# Tuning a nanobody against synaptotagmin-14

The target is a C2 domain of mouse synaptotagmin-14.

Target sequence: KYGTLDVTFDYDSERQKLLVTVTAVTDIPTYNRTGGNSWQVHLVLLPIKKQRAKTSIQRGPCPVFTETFKFNHVESEMIGNYAVRFRLYGVHRMKKEKIVGEKIFYLTKLNLQGKMSLPV

The binder is a 118-residue nanobody, numbered sequentially along the chain rather than by an antibody scheme.

Starting design: QVQLQESGGGLVQAGGSLRLSCAASGTKISDYDNGWYRQAPGKEREFVATIFLLGSLFYADSVKGRFTISRDNAKNTVYLQMNSLKPEDTAVYYCAVDRSPGGNTFYWGQGTQVTVSS

In silico complex, binder last:
Amino acid sequence: KYGTLDVTFDYDSERQKLLVTVTAVTDIPTYNRTGGNSWQVHLVLLPIKKQRAKTSIQRGPCPVFTETFKFNHVESEMIGNYAVRFRLYGVHRMKKEKIVGEKIFYLTKLNLQGKMSLPV
Amino acid sequence: QVQLQESGGGLVQAGGSLRLSCAASGTKISDYDNGWYRQAPGKEREFVATIFLLGSLFYADSVKGRFTISRDNAKNTVYLQMNSLKPEDTAVYYCAVDRSPGGNTFYWGQGTQVTVSS
Repeated sequence: KYGTLDVTFDYDSERQKLLVTVTAVTDIPTYNRTGGNSWQVHLVLLPIKKQRAKTSIQRGPCPVFTETFKFNHVESEMIGNYAVRFRLYGVHRMKKEKIVGEKIFYLTKLNLQGKMSLPV
Repeated sequence: QVQLQESGGGLVQAGGSLRLSCAASGTKISDYDNGWYRQAPGKEREFVATIFLLGSLFYADSVKGRFTISRDNAKNTVYLQMNSLKPEDTAVYYCAVDRSPGGNTFYWGQGTQVTVSS
């Protein structure tokens, strides 16, 4: 509704490591581009919320990040208990961050590799 | 100061249902993520369910399809509807408010006992 998040997942079950690349956000409606037109994506590994990441702040109608984040200790046997929470933030002058959208992406053994487009 | 008070626990036979409530004061729960956790004797506290700020839901695998988290912002209250209860659901259930945009600050209630007999 607020945009489309392009991400890539790369899971290494032997090392229990999940790489998440945040490539870009597309399809941001024109009426949501008021003010700074600056964007940032936050990632959290659920359920514990100890591992967190933020992209750089990128401008434009289709911000491009192309940033890779690592989540450790993602146990293959318990993969169905994990999710990655993505939040799209609009960033304005004076460092006011506003949550614009979110997506909870449940991890399954079938969706741990490859590119995905997630509505946010 | 933030206070969370759970209620609705009790003894129930397997297959039964309970609805837990968590009344909050000193914080507006609609501004934050709200969750339920549980702790069985001799075990670590484990995640059960979360309702996120924007309304997205997340459940532990062991409770999916049986438990439903919800909130009533006007009553500043979070609920956990527990259906098809099993003896392994026996635990003290805690509600939590996660006020952590700047840190991992969880506020916890005192807990309510749920006991499921076979």

The site lies mostly on β-strands. Target L46, P47, I104 and Y106 offer a largely hydrophobic surface to binder F52 and F58 in CDR2. Nearby, target K49, R52, R85 and R87 form a basic patch, where binder D33 and D98 make salt bridges.

All structures and effects on binding here come from computation, not experiment. Each mutant is built on the working design, the best so far, and compared with it. Residues belong to the binder unless marked as the target's.

## Where CDR2 and CDR3 meet the sheet

Does F52I+S100D weaken or strengthen binding?

Prediction: it weakens it. F52 rests against target L46, R85 and I104, while S100 only grazes target R52. The mutant cannot be placed reliably, so its contacts are unknown. Isoleucine may be a poor substitute for a flat ring.

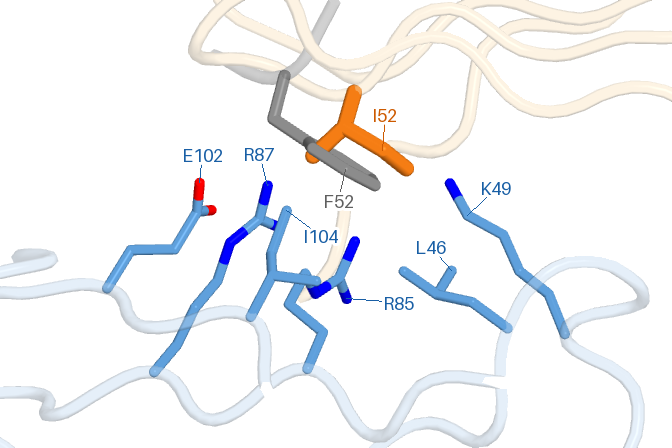
F52I near target L46, R85 and I104, with the old side chain gray, the new one orange and target residues blue. Each close-up shows one of several predicted models, with close polar atoms joined by dashes; the text follows the consensus of the predictions, so the two can differ.

What verdict does L54N+S100R earn?

Prediction: unfavourable; binding drops sharply. L54 lies against target I99, G101 and E102, and the mutant has no trustworthy pose. Asparagine gives up a hydrophobic side chain and arginine brings positive charge toward a basic patch, so either could be responsible.

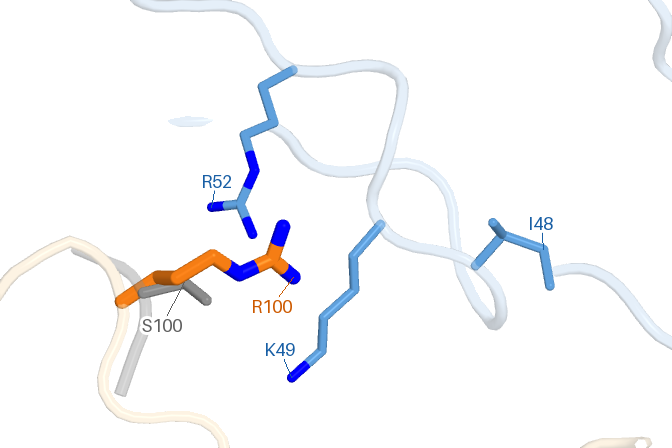
S100R, laid onto the earlier design's pose, with target I48, K49 and R52.

Does binding survive F52L+Y59P intact?

Prediction: no, it weakens greatly. Again the model finds no dependable pose. Leucine removes the F52 ring, and although Y59 hardly reaches target Y106, proline could distort the backbone next to F58.

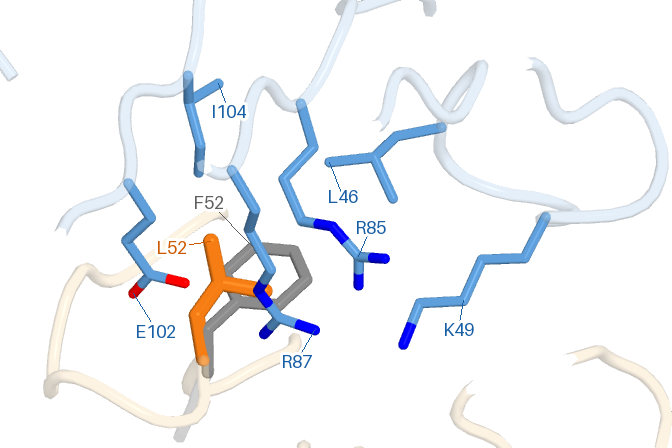
F52L with target L46, R85 and I104.

Does S100D+P101D leave binding better or worse than in the working design?

Prediction: better. Where serine merely brushed target R52, D100 forms salt bridges with target R52, R85 and R87. Position 101 has no lasting contact before or after. Charge pairing is the likely explanation, though losing the proline may also help. Both mutations join the working design.

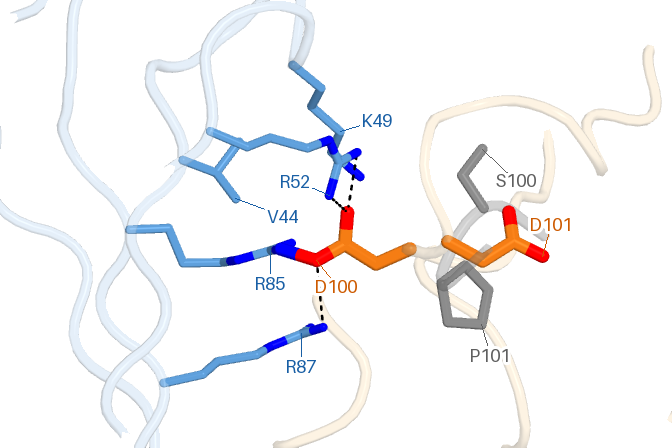
S100D+P101D with target K49, R52, R85 and R87.

Would F52N+D100W disrupt binding?

Prediction: yes, severely. The pair removes both the F52 ring and the carboxylate that bridges three target arginines. No convincing pose emerges, and the two losses cannot be separated.

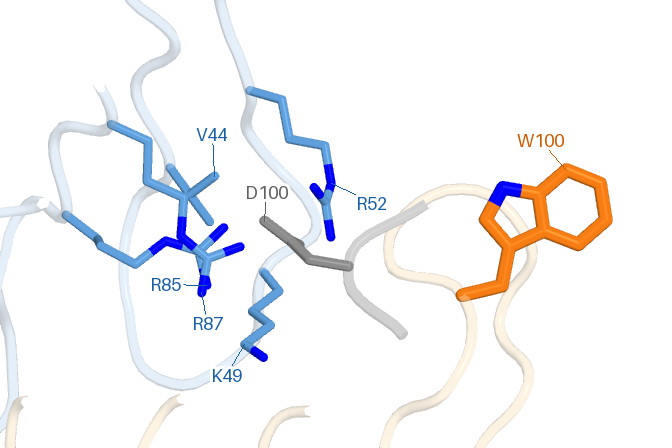
D100W, laid onto the earlier design's pose, with target R52, R85 and R87.

## Around target I99 and E102

My budget only covers improvements in binding. Does L54V+S56T qualify?

Prediction: it doesn't; binding falls steeply. V54 still touches target E102 but loses the backbone hydrogen bond to it, along with target I99 and G101. T56 keeps target I104 but loses serine's hydrogen bonds to target E102. That glutamate also ends up near the like-charged D33, and F58 slips off target Y82. Two β-branched side chains seem to fit this strand poorly.

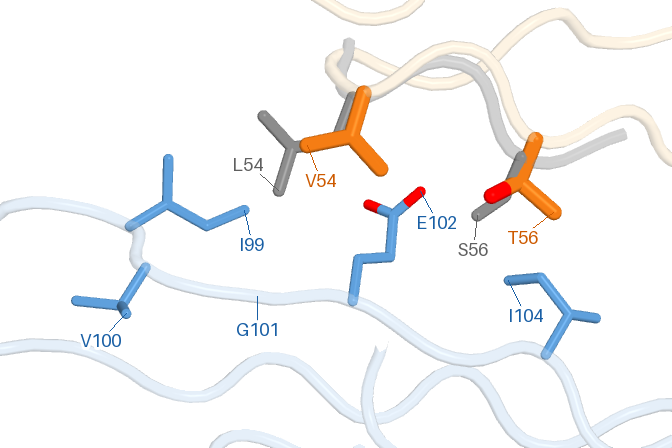
L54V+S56T with target I99, G101, E102 and I104.

Does G55M+D100Y strengthen or weaken binding?

Prediction: it weakens it. Methionine, like glycine, only skims target E102. Y100 leans on target I99 but gives up the arginine salt bridges, apparently a poor trade.

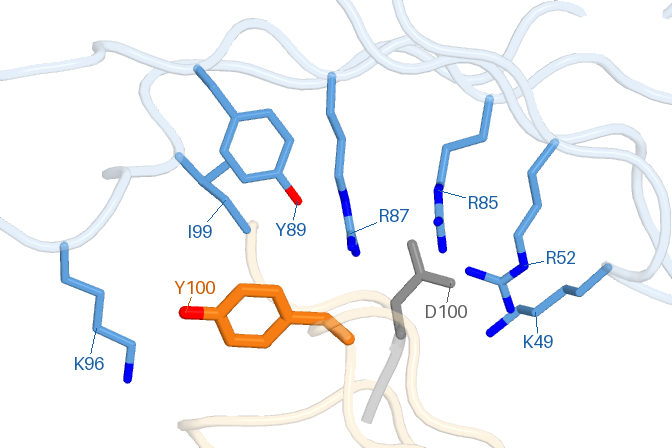
D100Y with target R52, R85, R87 and I99.

## CDR3 and the basic patch

What is the verdict on D100E+G103S?

Prediction: neutral; binding is about flat. E100 keeps all three arginine salt bridges and adds target K49, while S103 loses glycine's faint contact with target R52. Either acid seems to serve at 100, and the working design keeps D100 and G103.

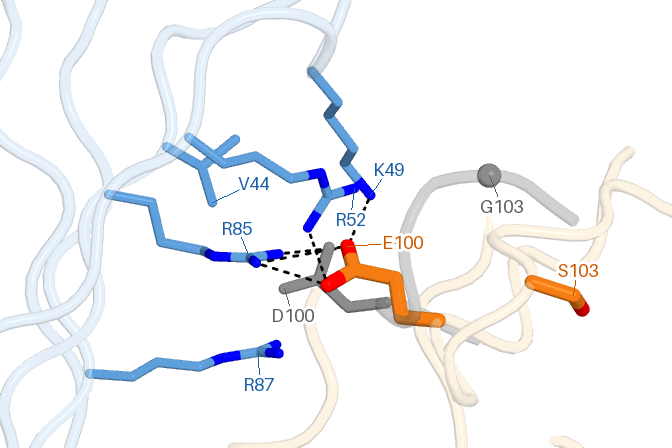
D100E+G103S with target K49, R52, R85 and R87.

Does binding come through G102D+F106D intact?

Prediction: yes, and it improves. The contacts at these positions don't explain why: 102 only grazes target R52 and 106 has no lasting contact, before or after. Extra negative charge may attract the basic patch from a distance. Both mutations are carried forward.

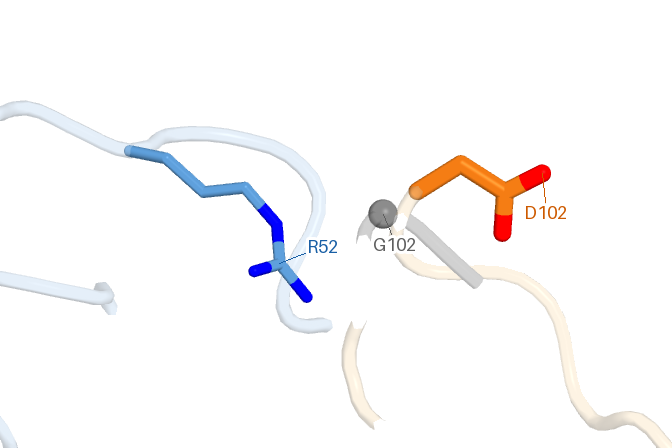
G102D with target R52.

Is binding better or worse with D98L+N104D?

Prediction: much worse. The salt bridge from D98 to target K49 shrinks to a glancing contact, and D104 loses asparagine's hydrogen bond to target K50. Net charge is unchanged, which suggests that where an acid sits matters.

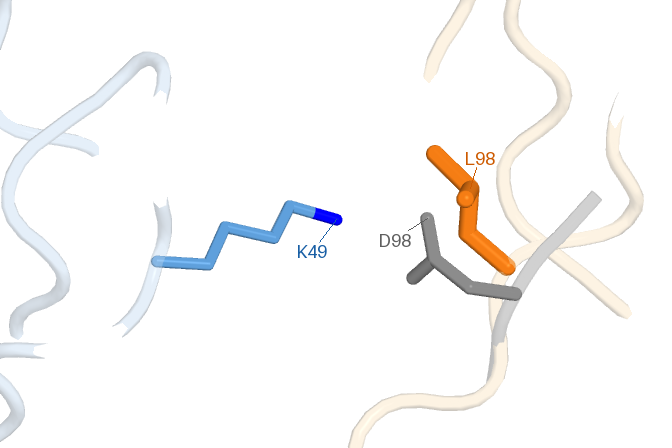
D98L with target K49.

Would L57F+D98I disrupt binding?

Prediction: yes, badly. I98 cannot form the salt bridge to target K49, and D100 loses one it now makes to that lysine. F57, in place of a barely engaged leucine, gains a backbone hydrogen bond to target Y106, but Y59 loses its own, as does S56 with target E102. New links from D101 to target R52 and R85 appear not to compensate. Both mutants lacking D98 fare poorly, pointing to that acid without isolating it.

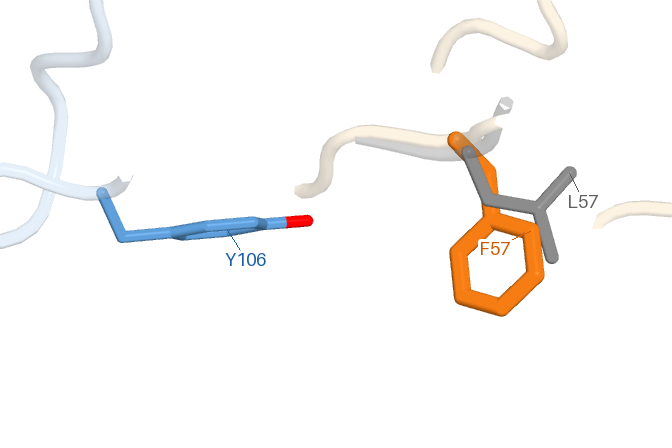
L57F with target Y106.

## CDR2 and the hydrophobic surface

If I keep only mutants that improve binding, does S56V+F58L qualify?

Prediction: it doesn't; binding drops a long way. F58 spans target L46, P47, Y82, A83, I104 and Y106, and S56 hydrogen-bonds to target E102. The mutant's pose is uncertain, but leucine offers less surface than the ring and valine has no hydroxyl.

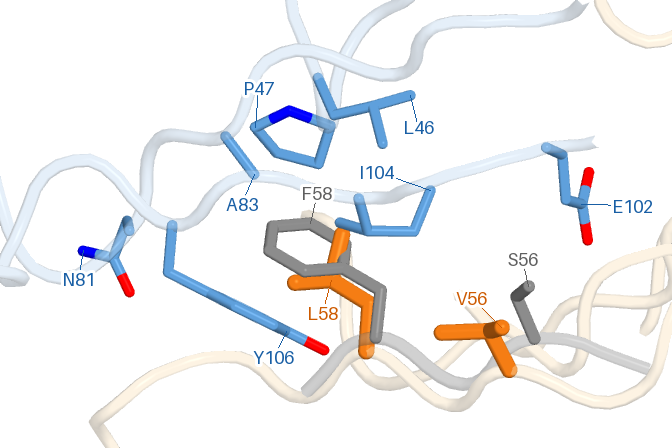
S56V+F58L with target L46, P47, E102, I104 and Y106.

Does F52Y+Y59I weaken or strengthen binding?

Prediction: it weakens it greatly. Y52 keeps target L46, R85 and I104, and I59 keeps the backbone hydrogen bond to target Y106. L57 also gains a backbone bond to that tyrosine, while K64 loses contact with it. These modest shifts don't account for so large a drop, though the added hydroxyl at 52 may be awkward to bury.

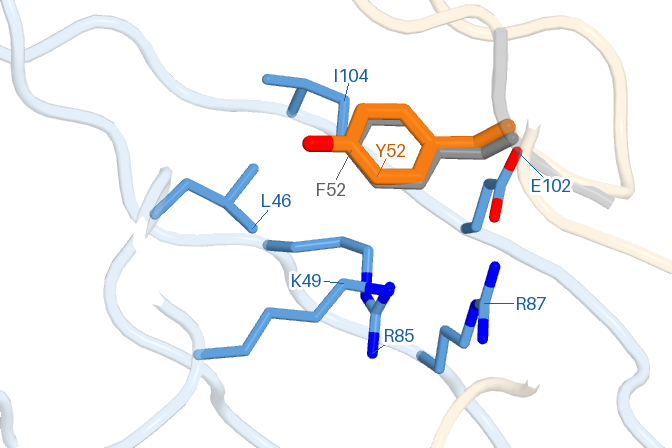
F52Y with target L46, R85 and I104.

What verdict would you give L54I+Y59K?

Prediction: neutral; binding holds about level. I54 stays against target I99 and E102, though it loses target G101 and the backbone bond to target E102. K59 keeps the backbone bond to target Y106, which needs no particular side chain. The working design retains L54 and Y59.

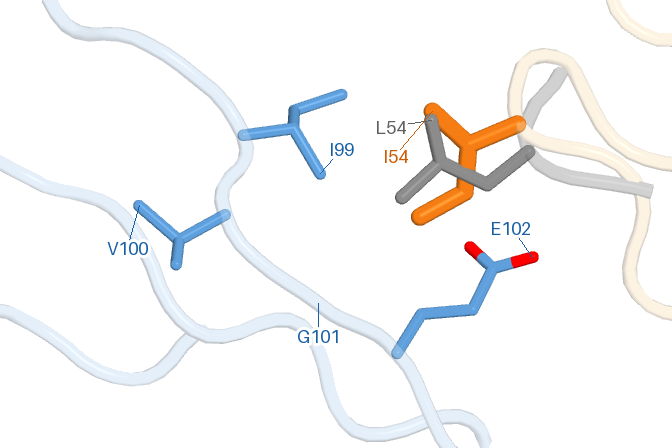
L54I with target I99, G101 and E102.

Does binding survive L54P+G103Q intact?

Prediction: no, it weakens. P54 keeps the same contacts as isoleucine, and Q103 loses glycine's light touches along target I48 to K50 and R52. Elsewhere, S56 loses its backbone bond to target E102, F58 leaves target I104, and D100 leaves target K49. Either mutation may constrain its loop enough to shift its neighbours.

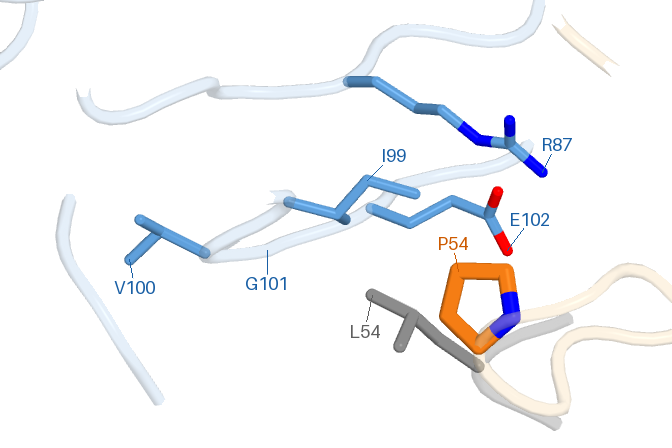
L54P with target I99, G101 and E102.

Tell me whether F52D+D100T leaves binding better or worse.

Prediction: far worse. D52 gains a salt bridge to target R87 but surrenders the ring's packing and sits near the like-charged target E102, to which L54 and S56 lose their backbone bonds. T100 keeps none of aspartate's salt bridges. New links from L57 to target Y106 and D101 to target R52 seem insufficient.

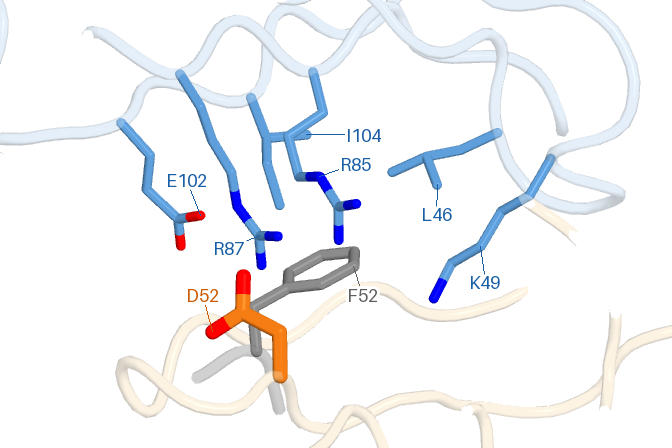
F52D with target L46, R85, R87 and E102.

## The flanks of the loops

Would R99T+N104P disrupt binding?

Prediction: no, it enhances it. Position 99 has no lasting contact either way, and P104 swaps a hydrogen bond to target K50 for light contact with target I48, K49 and R52. The loop rearranges: D100 loses salt bridges to target K49, R52 and R85, while D101 gains backbone hydrogen bonds to target R85 and R87 and a hydrogen bond to target Y89. Proline may favour this shape, and removing arginine may ease repulsion. Both mutations enter the working design.

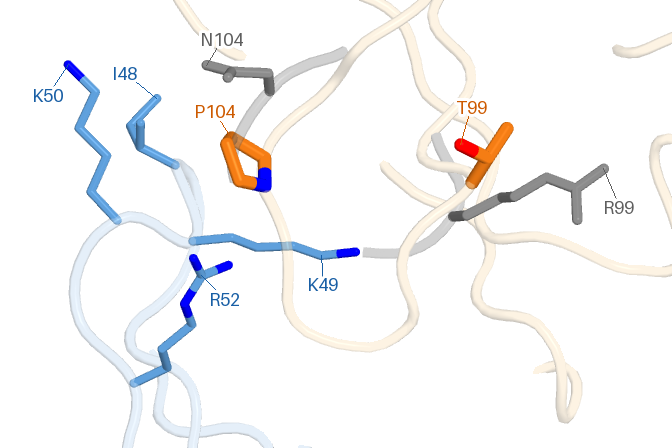
R99T+N104P with target I48, K49, K50 and R52.

On a budget for binding gains only, does I29V+L57T qualify?

Prediction: it doesn't; binding is essentially flat. Position 29 has no lasting contact as either residue, and T57 grazes target Y106 but no longer target I104. S56 loses its packing and backbone bond with target E102 at little apparent cost. Neither mutation is kept.

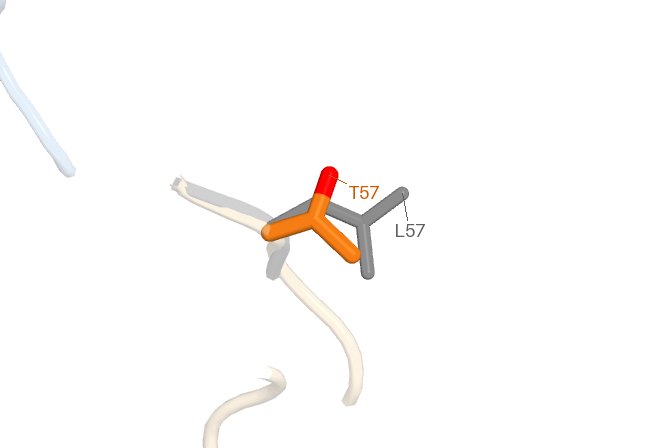
L57T, with no target residue close enough to draw.

## The whole interface

The best design carries R99T+S100D+P101D+G102D+N104P+F106D, all in CDR3. It is predicted to bind far better than the start, with a confidently modelled interface.

Final design: QVQLQESGGGLVQAGGSLRLSCAASGTKISDYDNGWYRQAPGKEREFVATIFLLGSLFYADSVKGRFTISRDNAKNTVYLQMNSLKPEDTAVYYCAVDTDDDGPTDYWGQGTQVTVSS

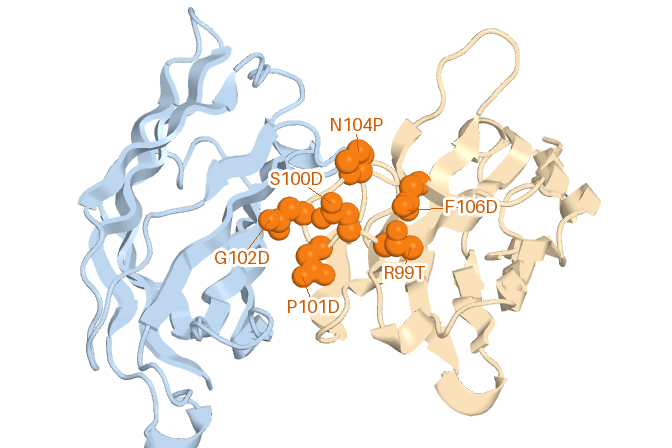
The final complex, with the target pale blue, the binder pale orange and side chains that differ from the start as orange spheres.

On the hydrophobic surface, the predictions favor phenylalanine at 52 and 58, against target L46 and I104. Position 54 suits leucine or isoleucine beside target I99, and 56 suits serine, hydrogen-bonded to target E102. Position 59 reaches target Y106 through its backbone and appears less demanding.

At the basic patch, they favor well-placed acids. D33 pairs with target K49, R85 and R87, and D98 with target K49. In the final model D101 bonds to target R85, R87 and Y89, while D102 forms a salt bridge with target R85, hydrogen-bonds to target H42 and R52, and rests on target V44. An acid at 100 looks useful in the earlier loop shape, though its direct role fades once T99 and P104 arrive.

The predictions argue against replacing either phenylalanine, even with tyrosine at 52, and against β-branched residues at 56, hydrophobic residues at 98 and positive charge facing the basic patch. Because every mutation is tested in a pair, these position-by-position preferences remain inferences.